# An antibody Fv against the helical face of a YppF family protein

The antibody covers a mostly helical surface of a YppF family protein from Bacillales, where exposed leucine and aromatic side chains are bordered by polar and basic ones. The structures and the effects of mutations all come from prediction, and none has been confirmed by experiment.

Target sequence: MNLEKLISQFIETKNRQPENADELLDFLQRSYLTGQVTLSQYQSLFRVLQDRGAKKPDYFNDETKTETMKA

Starting Fv: VH: EVQLLESGGGLEQPGGSLRLSCVVSGFTVSSYFMNWVRQAPGKGLEWVAIIMPPGGLTYHADSVKGRFTISRDDSKNTLFLQMNNLRAEDTAVYYCTTLSDVGYDDGPAFWGQGTLVTVSS VL: DIVMTQSPLSLPVSPGEPASISCRSTQSLLDDGDNSLDWYLQKPGQSPQLLIYLASKRASGVPDRFSGSGSGTYFTLKISRVEAEDFGVYYCVQGLDVPITFGQGTKLEIK

Structure prediction before any mutation:
């Protein structure tokens, strides 16, 4: 699983573009919990998203968004 | 410089409790996949628990599930293992560790020195 | 659970000779082009240290006499010439999924 595939899965599931890296990080965690990604994929993609500014993940809260560019 | 310093080990009776701490410097504990790994005397390595970023999702080995709880205090940059209802088979050196971090090019794996837990009557 | 099985469990060698250790998994560790298999060395009285990650990549500071290979369910760690500091217990570990599981260990010891 790479970032492009994660973004494609987000769009397919949510019917919209992700707005920032934090939103993708929340989606990644949910994808892990539902068995769609492995632990090793989760760990690798977490680092990709962290390098793009996903520093304040929205644990269990979908209402919080940042306006920062996707890193 | 990275340091992981475990503490809280000691001698306990079956059915007792201990809380292990791992004080971390050199990286932010909430940004890493943090694990406890144990090693019984003369035995191999056994994974015990993981706490994952973001938000602290946790998993525990079946051998400790319901008795042990991994947690962290982000304000103190400290990882914990709460160990309840201790058994003789929990006797081991307990390491806090990141294991390998496959998202980094250098393959960092940080380990503490371990803290000994002895459970005997 | 993914079971990791190492062979041999004890490997006597003389310094200067090659060594080879194998690790098998009950499930493929190949995931999107990468194998989630690491090798650790634990020297006497020390914490484990990472040697190889993703089956074949050397961790920082690990000498090039160590090499990892394999894919799927079978993996090999090789030491081209065993040095005095190489003796200890070697573990493979899978990081593909929880529970994270180690092999039993292979004790590399002086012949």
């Amino acid at each position: 699983m790479n970032l492009e595939k994660l973004i494609s899965q987000f769009i397919e599931t949510k019917n919209r573009q992700p707005e920032n890296a934090d939103e993708l990080l929340d989606f990644l965690q949910r994808s892990y919990l539902t068995g769609q990604v492995t632990l090793s994929q989760y760990q690798s993609l977490f680092r990709v998203l962290q390098d793009r500014g996903a520093k304040k993940p929205d644990y269990f809260n979908d209402e919080t968004k940042t306006e920062t560019m996707k890193a | 410089e990275v340091q992981l310093l475990e503490s809280g080990g000691g001698l306990e009776q079956p059915g007792g409790s201990l809380r292990l701490s791992c004080v971390v410097s050199g990286f932010t504990v909430s940004s890493y996949f943090m694990n406890w790994v144990r090693q019984a005397p003369g035995k191999g390595l056994e994974w015990v628990a993981i706490i994952m970023p973001p938000g602290g999702l946790t998993y525990h080995a079946d051998s400790v599930k319901g008795r042990f709880t991994i947690s962290r205090d982000d304000s103190k940059n400290t990882l914990f293992l709460q160990m309840n209802n201790l058994r003789a088979e929990d006797t081991a050196v307990y390491y806090c560790t990141t294991l390998s971090d496959v998202g980094y090019d250098d393959g960092p794996a940080f380990w503490g020195q371990g803290t000994l837990v002895t459970v005997s009557s | 659970d993914i079971v990791m099985t190492q062979s041999p469990l004890s490997l006597p060698v003389s310094p200067g000779e090659p060594a080879s250790i194998s690790c098998r998994s009950t499930q493929s560790l190949l995931d999107d082009g990468d194998n989630s298999l690491d090798w650790y060395l634990q020297k006497p009285g020390q914490s484990p240290q990472l040697l190889i990650y993703l089956a074949s990549k050397r961790a920082s500071g690990v000498p090039d006499r160590f090499s990892g290979s394999g894919s799927g369910t079978y993996f090999t760690l090789k030491i081209s010439r065993v040095e005095a500091e190489d003796f200890g217990v070697y573990y493979c570990v899978q990081g593909l999924d929880v529970p994270i599981t180690f092999g039993q260990g292979t004790k590399l010891e002086i012949k």

Numbering runs sequentially along each chain. At the outset, heavy-chain CDR-H1 and CDR-H2 cover target Tyr32, Leu39, Tyr42 and Phe46, while CDR-H3 meets Gln43 and Arg47. The light chain sits over target Thr38 to Gln41. Each step is compared with the parent sequence, the best design up to that point.

## The heavy-chain loops around target Phe46

Step 1 mutates heavy-chain proline 54 to tryptophan in CDR-H2. The proline rests on target Phe46, and its backbone hydrogen-bonds to Gln29. Predicted binding is reduced, so the parent sequence stands. The indole reaches target Leu25, Phe46, Gln50, Ala54 and Lys55, but hydrogen bonds to Gln29, Ser40, Tyr42 and Gln43 disappear, which may outweigh the added packing.

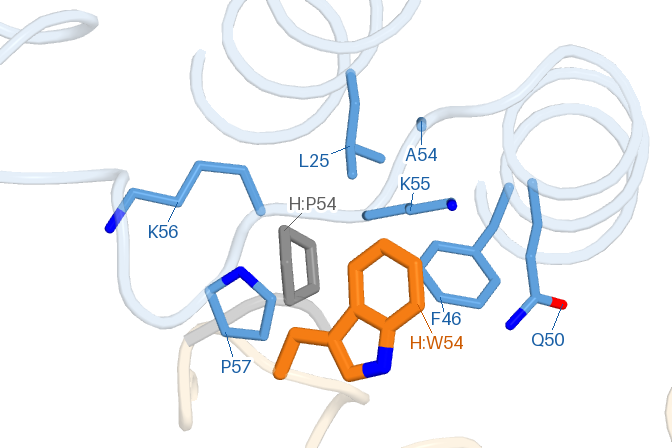
Heavy-chain proline 54 (gray) to tryptophan (orange), with target residues including Leu25, Phe46 and Gln50 in blue. Dashes in these pictures mark polar contacts in a single prediction; some don't hold up in repeat predictions, and the text doesn't count them.

Step 2 takes heavy-chain serine 31 to aspartate in CDR-H1. The serine hydrogen-bonds to target Gln50 and, through its backbone, to Arg47. Predicted binding is unchanged, and serine stays. Aspartate makes the same bonds, so its charge apparently adds little.

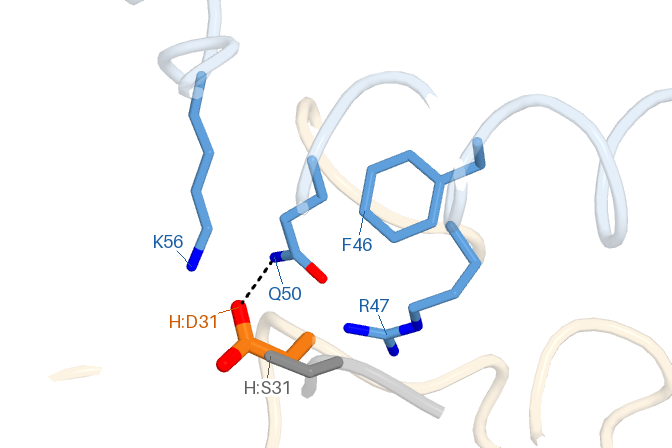
Heavy-chain serine 31 to aspartate, beside target Arg47 and Gln50.

## The light-chain edge and the polar rim

Step 3 changes light-chain aspartate 32 to glutamate in CDR-L1, where the aspartate lies against target Met1 and bonds to its backbone. The variant is predicted to bind about as well and is not kept. Glutamate adds a salt bridge to target Lys5, perhaps too exposed to count for much.

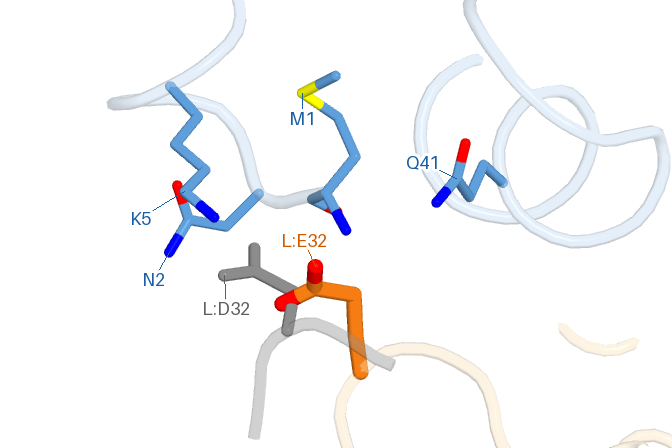
Light-chain aspartate 32 to glutamate, near target Met1 and Lys5.

Step 4 mutates light-chain glycine 95 to serine, at a CDR-L3 position that only grazes target Leu39 and Ser40. Predicted binding holds level, and glycine remains. Serine is just as peripheral, which probably explains the indifference.

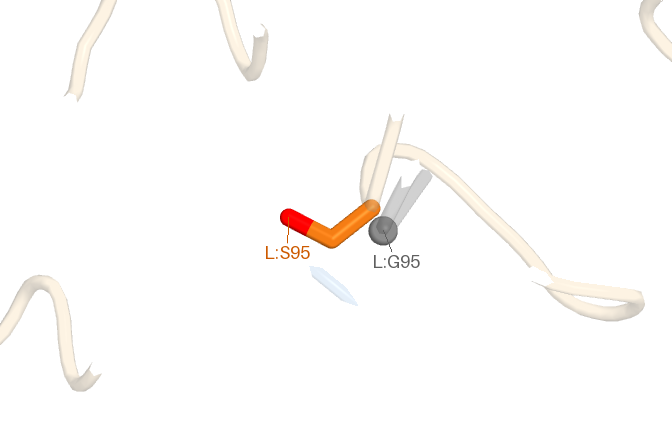
Light-chain glycine 95 to serine, with no target residue near enough to draw.

Step 5 changes light-chain aspartate 97 to histidine, also in CDR-L3. The aspartate makes only glancing contact with target Tyr32 and Leu39. This variant is predicted to bind worse and is dropped. Histidine settles against target Thr38, but the Fv shifts and loses contacts with Ser40, Ser44 and Phe46, suggesting that the ring fits only at a cost elsewhere.

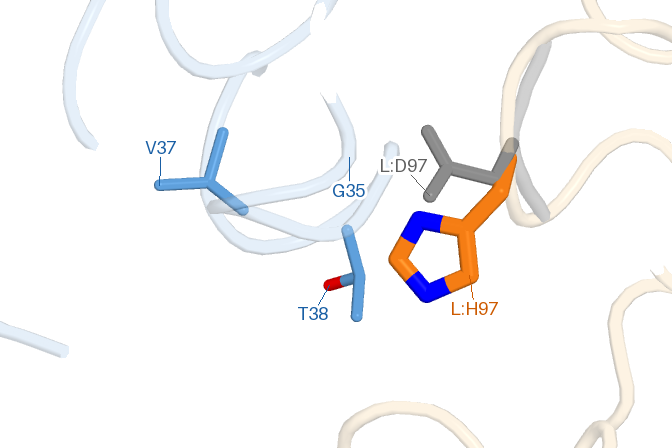
Light-chain aspartate 97 to histidine near target Thr38, with the old binder laid onto the new pose.

Step 6 mutates heavy-chain serine 31 to glycine, at the position bonded to target Arg47 and Gln50. There is no appreciable change in predicted binding, and the parent sequence stands. The backbone bond to Arg47 survives while the Gln50 bond goes, so the latter seems dispensable.

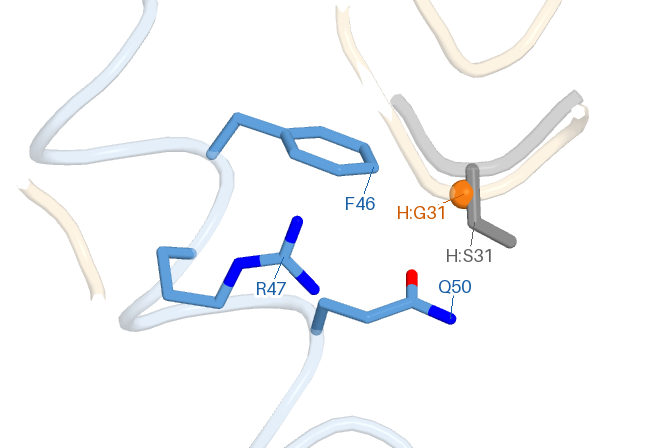
Heavy-chain serine 31 to glycine, with target Phe46, Arg47 and Gln50.

## CDR-H2 and CDR-H3 along the central helix

Step 7 combines heavy-chain proline 54 to tryptophan with two CDR-H3 mutations, tyrosine 104 to leucine and proline 108 to isoleucine. Pro54 touches target Gln29 and Phe46, Tyr104 leans on target Arg47, and Pro108 has no lasting contact. Predicted binding is improved, and all three enter the parent sequence.

Heavy-chain Trp54 spreads across target Leu25, Phe46, Gln50 and Ala54 to Lys56. Leu104 keeps the contact with target Arg47, and Ile108 stays clear of the interface. Elsewhere the binder's backbone gains hydrogen bonds to target Gln43 and Ser40, while some contacts with Tyr32 and Tyr42 go. Since tryptophan alone is unfavorable, one or both CDR-H3 mutations probably make the difference.

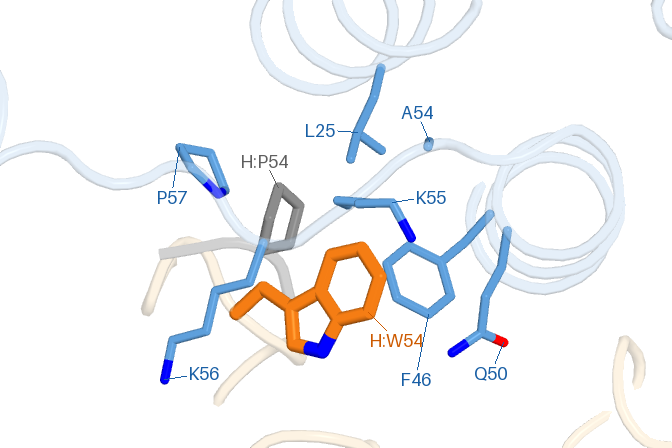
Heavy-chain proline 54 to tryptophan, among target Leu25, Phe46, Gln50 and Lys56.

Step 8 takes heavy-chain glycine 103 to arginine in CDR-H3, where the glycine skims target Gln43, Ser44 and Arg47. Predicted binding is sharply reduced, and glycine stays. The arginine lies against target Arg47, heavy-chain Leu104 loses its contact there, and the newly gained backbone bonds vanish. Crowding and like-charge repulsion are both plausible causes.

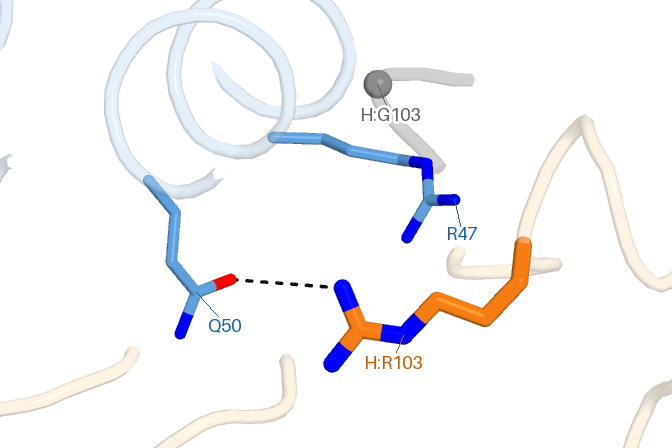
Heavy-chain glycine 103 to arginine near target Arg47 and Gln50, with the old binder laid onto the new pose.

Step 9 mutates heavy-chain valine 102 to proline. The valine's backbone hydrogen-bonds to target Gln43. The variant is predicted to bind better and becomes the parent sequence. Proline packs against Gln43 without that bond, so the contacts do not explain the gain, though the ring may stiffen CDR-H3 in a suitable shape.

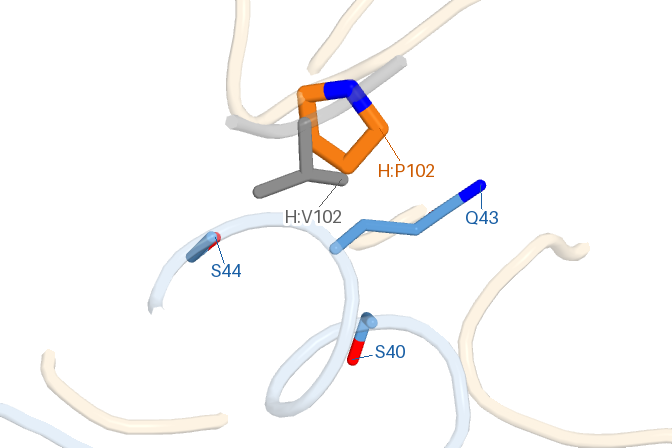
Heavy-chain valine 102 to proline by target Ser40, Gln43 and Ser44, with the old binder laid onto the new pose.

Step 10 changes the neighboring heavy-chain aspartate 101 to isoleucine. The aspartate forms a salt bridge with target Arg47. Predicted binding is greatly reduced, and the mutation is discarded. The complex cannot be placed reliably enough to read new contacts, but removing the arginine's charge partner is the likely cause.

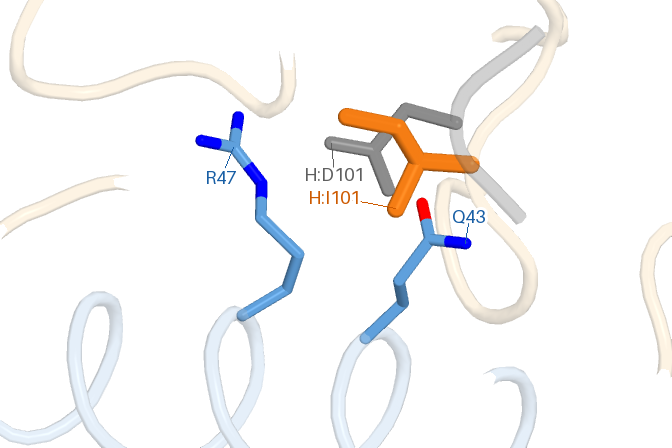
Heavy-chain aspartate 101 to isoleucine, with target Gln43 and Arg47.

Step 11 mutates heavy-chain glycine 55 to asparagine in CDR-H2, where the glycine just brushes target Gln29. Predicted binding improves, and asparagine is carried forward. It hydrogen-bonds to target Gln29 and Tyr42 and packs against Gln29 and Phe60. A short amide that both donates and accepts hydrogen bonds seems well matched to this polar edge of the aromatic patch.

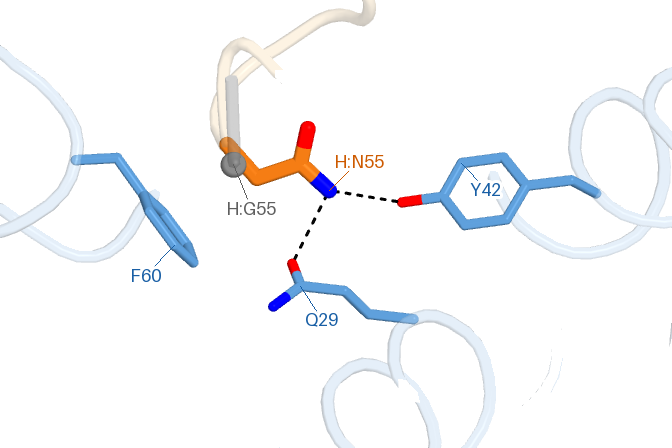
Heavy-chain glycine 55 to asparagine, with target Gln29, Tyr42 and Phe60.

Step 12 returns heavy-chain leucine 104 to tyrosine. The leucine rests against target Arg47. The revertant is predicted to bind worse, so leucine stays. Tyrosine keeps the packing and even adds a hydrogen bond to Arg47, leaving the loss unexplained by contacts. This does isolate one mutation from step 7: in the present background, leucine is preferred.

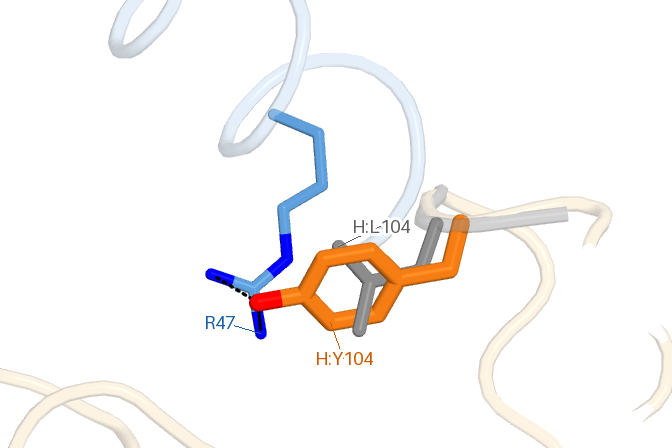
Heavy-chain leucine 104 to tyrosine, beside target Arg47.

## Across the heavy-chain loops and CDR-L3

Step 13 makes three heavy-chain mutations: serine 30 to tyrosine in CDR-H1, asparagine 55 to leucine and proline 102 to lysine. On the target, the serine bonds to Lys56, the asparagine bonds to Gln29 and Tyr42, and the proline touches Gln43. Predicted binding is reduced, and none is kept. Tyrosine finds no stable partner, leucine packs on target Leu25 and Gln29 without hydrogen bonds, and lysine bonds to Ser40 and Gln43. The lost polar contacts may be responsible, but the effects cannot be separated.

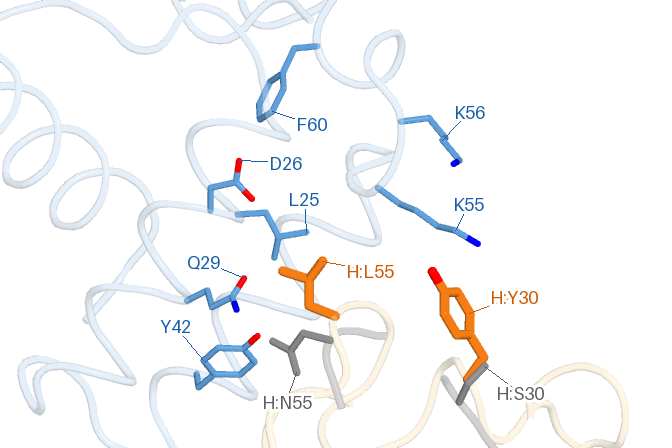
Heavy-chain asparagine 55 to leucine and serine 30 to tyrosine, with target Leu25, Gln29, Tyr42 and Lys56.

Step 14 joins heavy-chain aspartate 101 to glutamate with light-chain serine 36 to histidine (CDR-L1) and light-chain aspartate 97 to tyrosine. Asp101 pairs with target Arg47, and Ser36 scarcely reaches target Ser40. Asp97 by now touches target Thr38, bonds to the Leu39 backbone and pairs with Lys70.

The variant is predicted to bind far worse and is set aside. The Fv adopts a different pose, in which glutamate has no consistent contact, histidine bonds to target Ser40, and tyrosine lies on Gly35 and Thr38. Losing both salt bridges is a plausible reason, though no single mutation can be blamed.

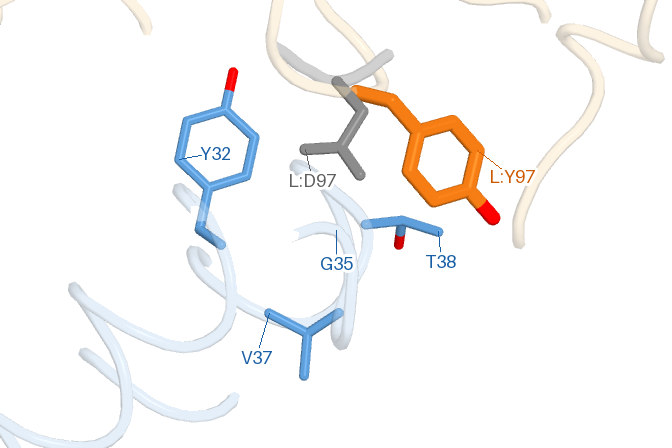
Light-chain aspartate 97 to tyrosine near target Gly35 and Thr38, with the old binder laid onto the new pose.

Step 15 combines heavy-chain isoleucine 51 to threonine and leucine 57 to tyrosine, both in CDR-H2, with light-chain aspartate 97 to asparagine. The isoleucine has no regular target contact, the leucine touches target Gln29 and Leu33, and the aspartate meets Thr38, Leu39 and Lys70.

Predicted binding falls steeply, and the parent sequence stands. Threonine stays off the target, and tyrosine packs against target Leu33 and Tyr59. Asparagine keeps the aspartate's contacts except the Lys70 salt bridge, and heavy-chain Ser30 and Asp74 release target Lys56. Weaker pairing with these lysines may contribute.

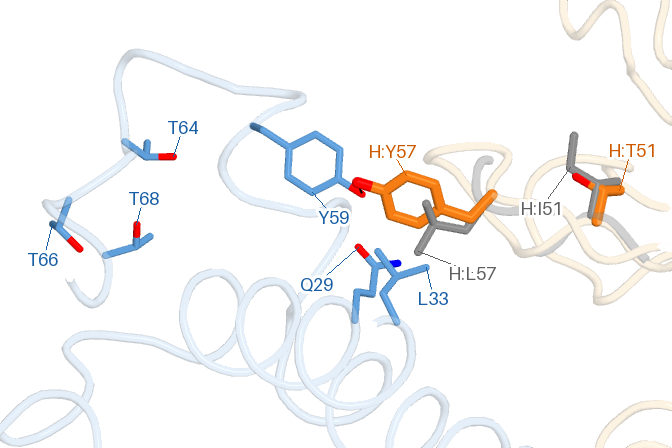
Heavy-chain leucine 57 to tyrosine and isoleucine 51 to threonine, with target Gln29, Leu33 and Tyr59.

Step 16 mutates heavy-chain serine 30 to proline, asparagine 55 to glutamate and glycine 56 to serine. On the target, the original serine bonds to Lys56, the asparagine engages Gln29, Tyr42 and Phe60, and the glycine grazes Lys65 and Thr66. The combination is predicted to bind worse and is dropped. Glutamate retains only packing on Gln29, proline hardly reaches Lys56, and the new serine has no settled contact. Again, lost hydrogen bonds offer a likely explanation for the set as a whole.

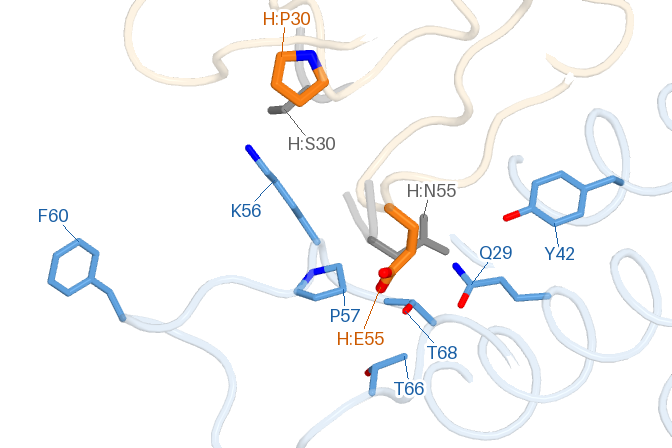
Heavy-chain asparagine 55 to glutamate and serine 30 to proline, with target Gln29, Tyr42, Lys56 and Phe60.

Step 17 changes light-chain leucine 96 to arginine in CDR-L3. The leucine's backbone hydrogen-bonds to target Thr38, Leu39 and Ser40. Predicted binding is essentially unchanged, and leucine remains. Arginine preserves those bonds, presumably because they depend little on the side chain.

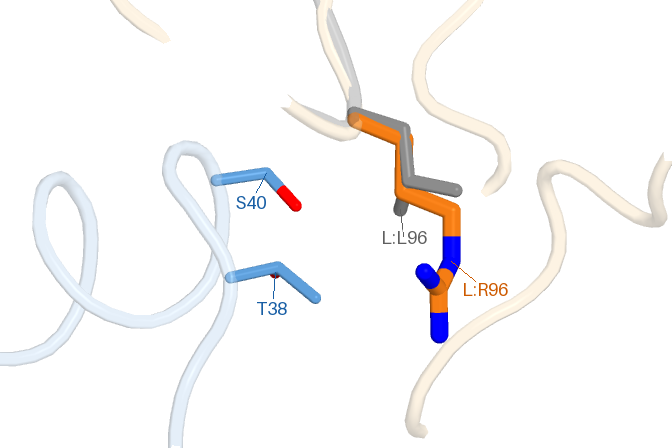
Light-chain leucine 96 to arginine, beside target Thr38 and Ser40.

## The interface as a whole

The best design is the one from step 11, which is predicted to bind far better than the start. It carries heavy-chain Trp54, Asn55, Pro102, Leu104 and Ile108, with the light chain unaltered.

Final Fv: VH: EVQLLESGGGLEQPGGSLRLSCVVSGFTVSSYFMNWVRQAPGKGLEWVAIIMPWNGLTYHADSVKGRFTISRDDSKNTLFLQMNNLRAEDTAVYYCTTLSDPGLDDGIAFWGQGTLVTVSS VL: DIVMTQSPLSLPVSPGEPASISCRSTQSLLDDGDNSLDWYLQKPGQSPQLLIYLASKRASGVPDRFSGSGSGTYFTLKISRVEAEDFGVYYCVQGLDVPITFGQGTKLEIK

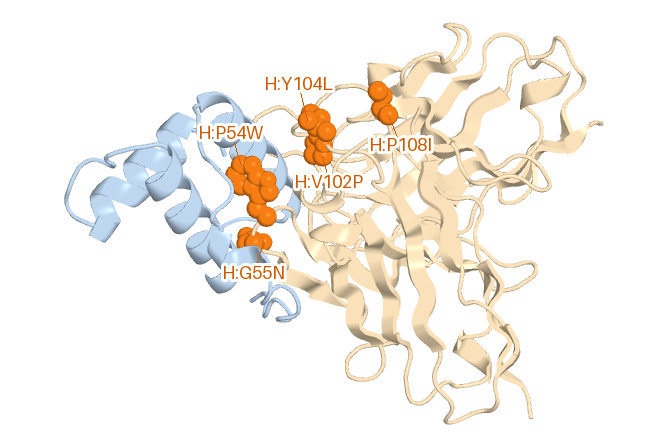
The final complex, with the target pale blue, the binder pale orange and side chains that differ from the start as orange spheres.

The predictions favor hydrophobic cover over target Leu39, Tyr42 and Phe46, supplied by heavy-chain Phe33, Ile50, Met52 and Pro53 and light-chain Val98 and Ile100. Heavy-chain Trp54 extends that cover, but features in a gain only alongside CDR-H3 mutations. Beside it, position 55 favors a short neutral amide for target Gln29 and Tyr42.

Around target Gln43 and Arg47, the preferred heavy-chain pattern is aspartate at 101, proline at 102, glycine at 103 and leucine at 104. Light-chain position 96 contributes through its backbone, and 97 fares best as aspartate. Heavy-chain 31 and light-chain 32 and 95 tolerate the mutations tried without benefit.

The predictions argue against removing the aspartate that pairs with target Arg47, placing a bulky cation beside that arginine, or putting a ring at light-chain 97. Added contacts alone are a poor guide to predicted binding on this surface, particularly when existing hydrogen bonds and salt bridges are lost in exchange.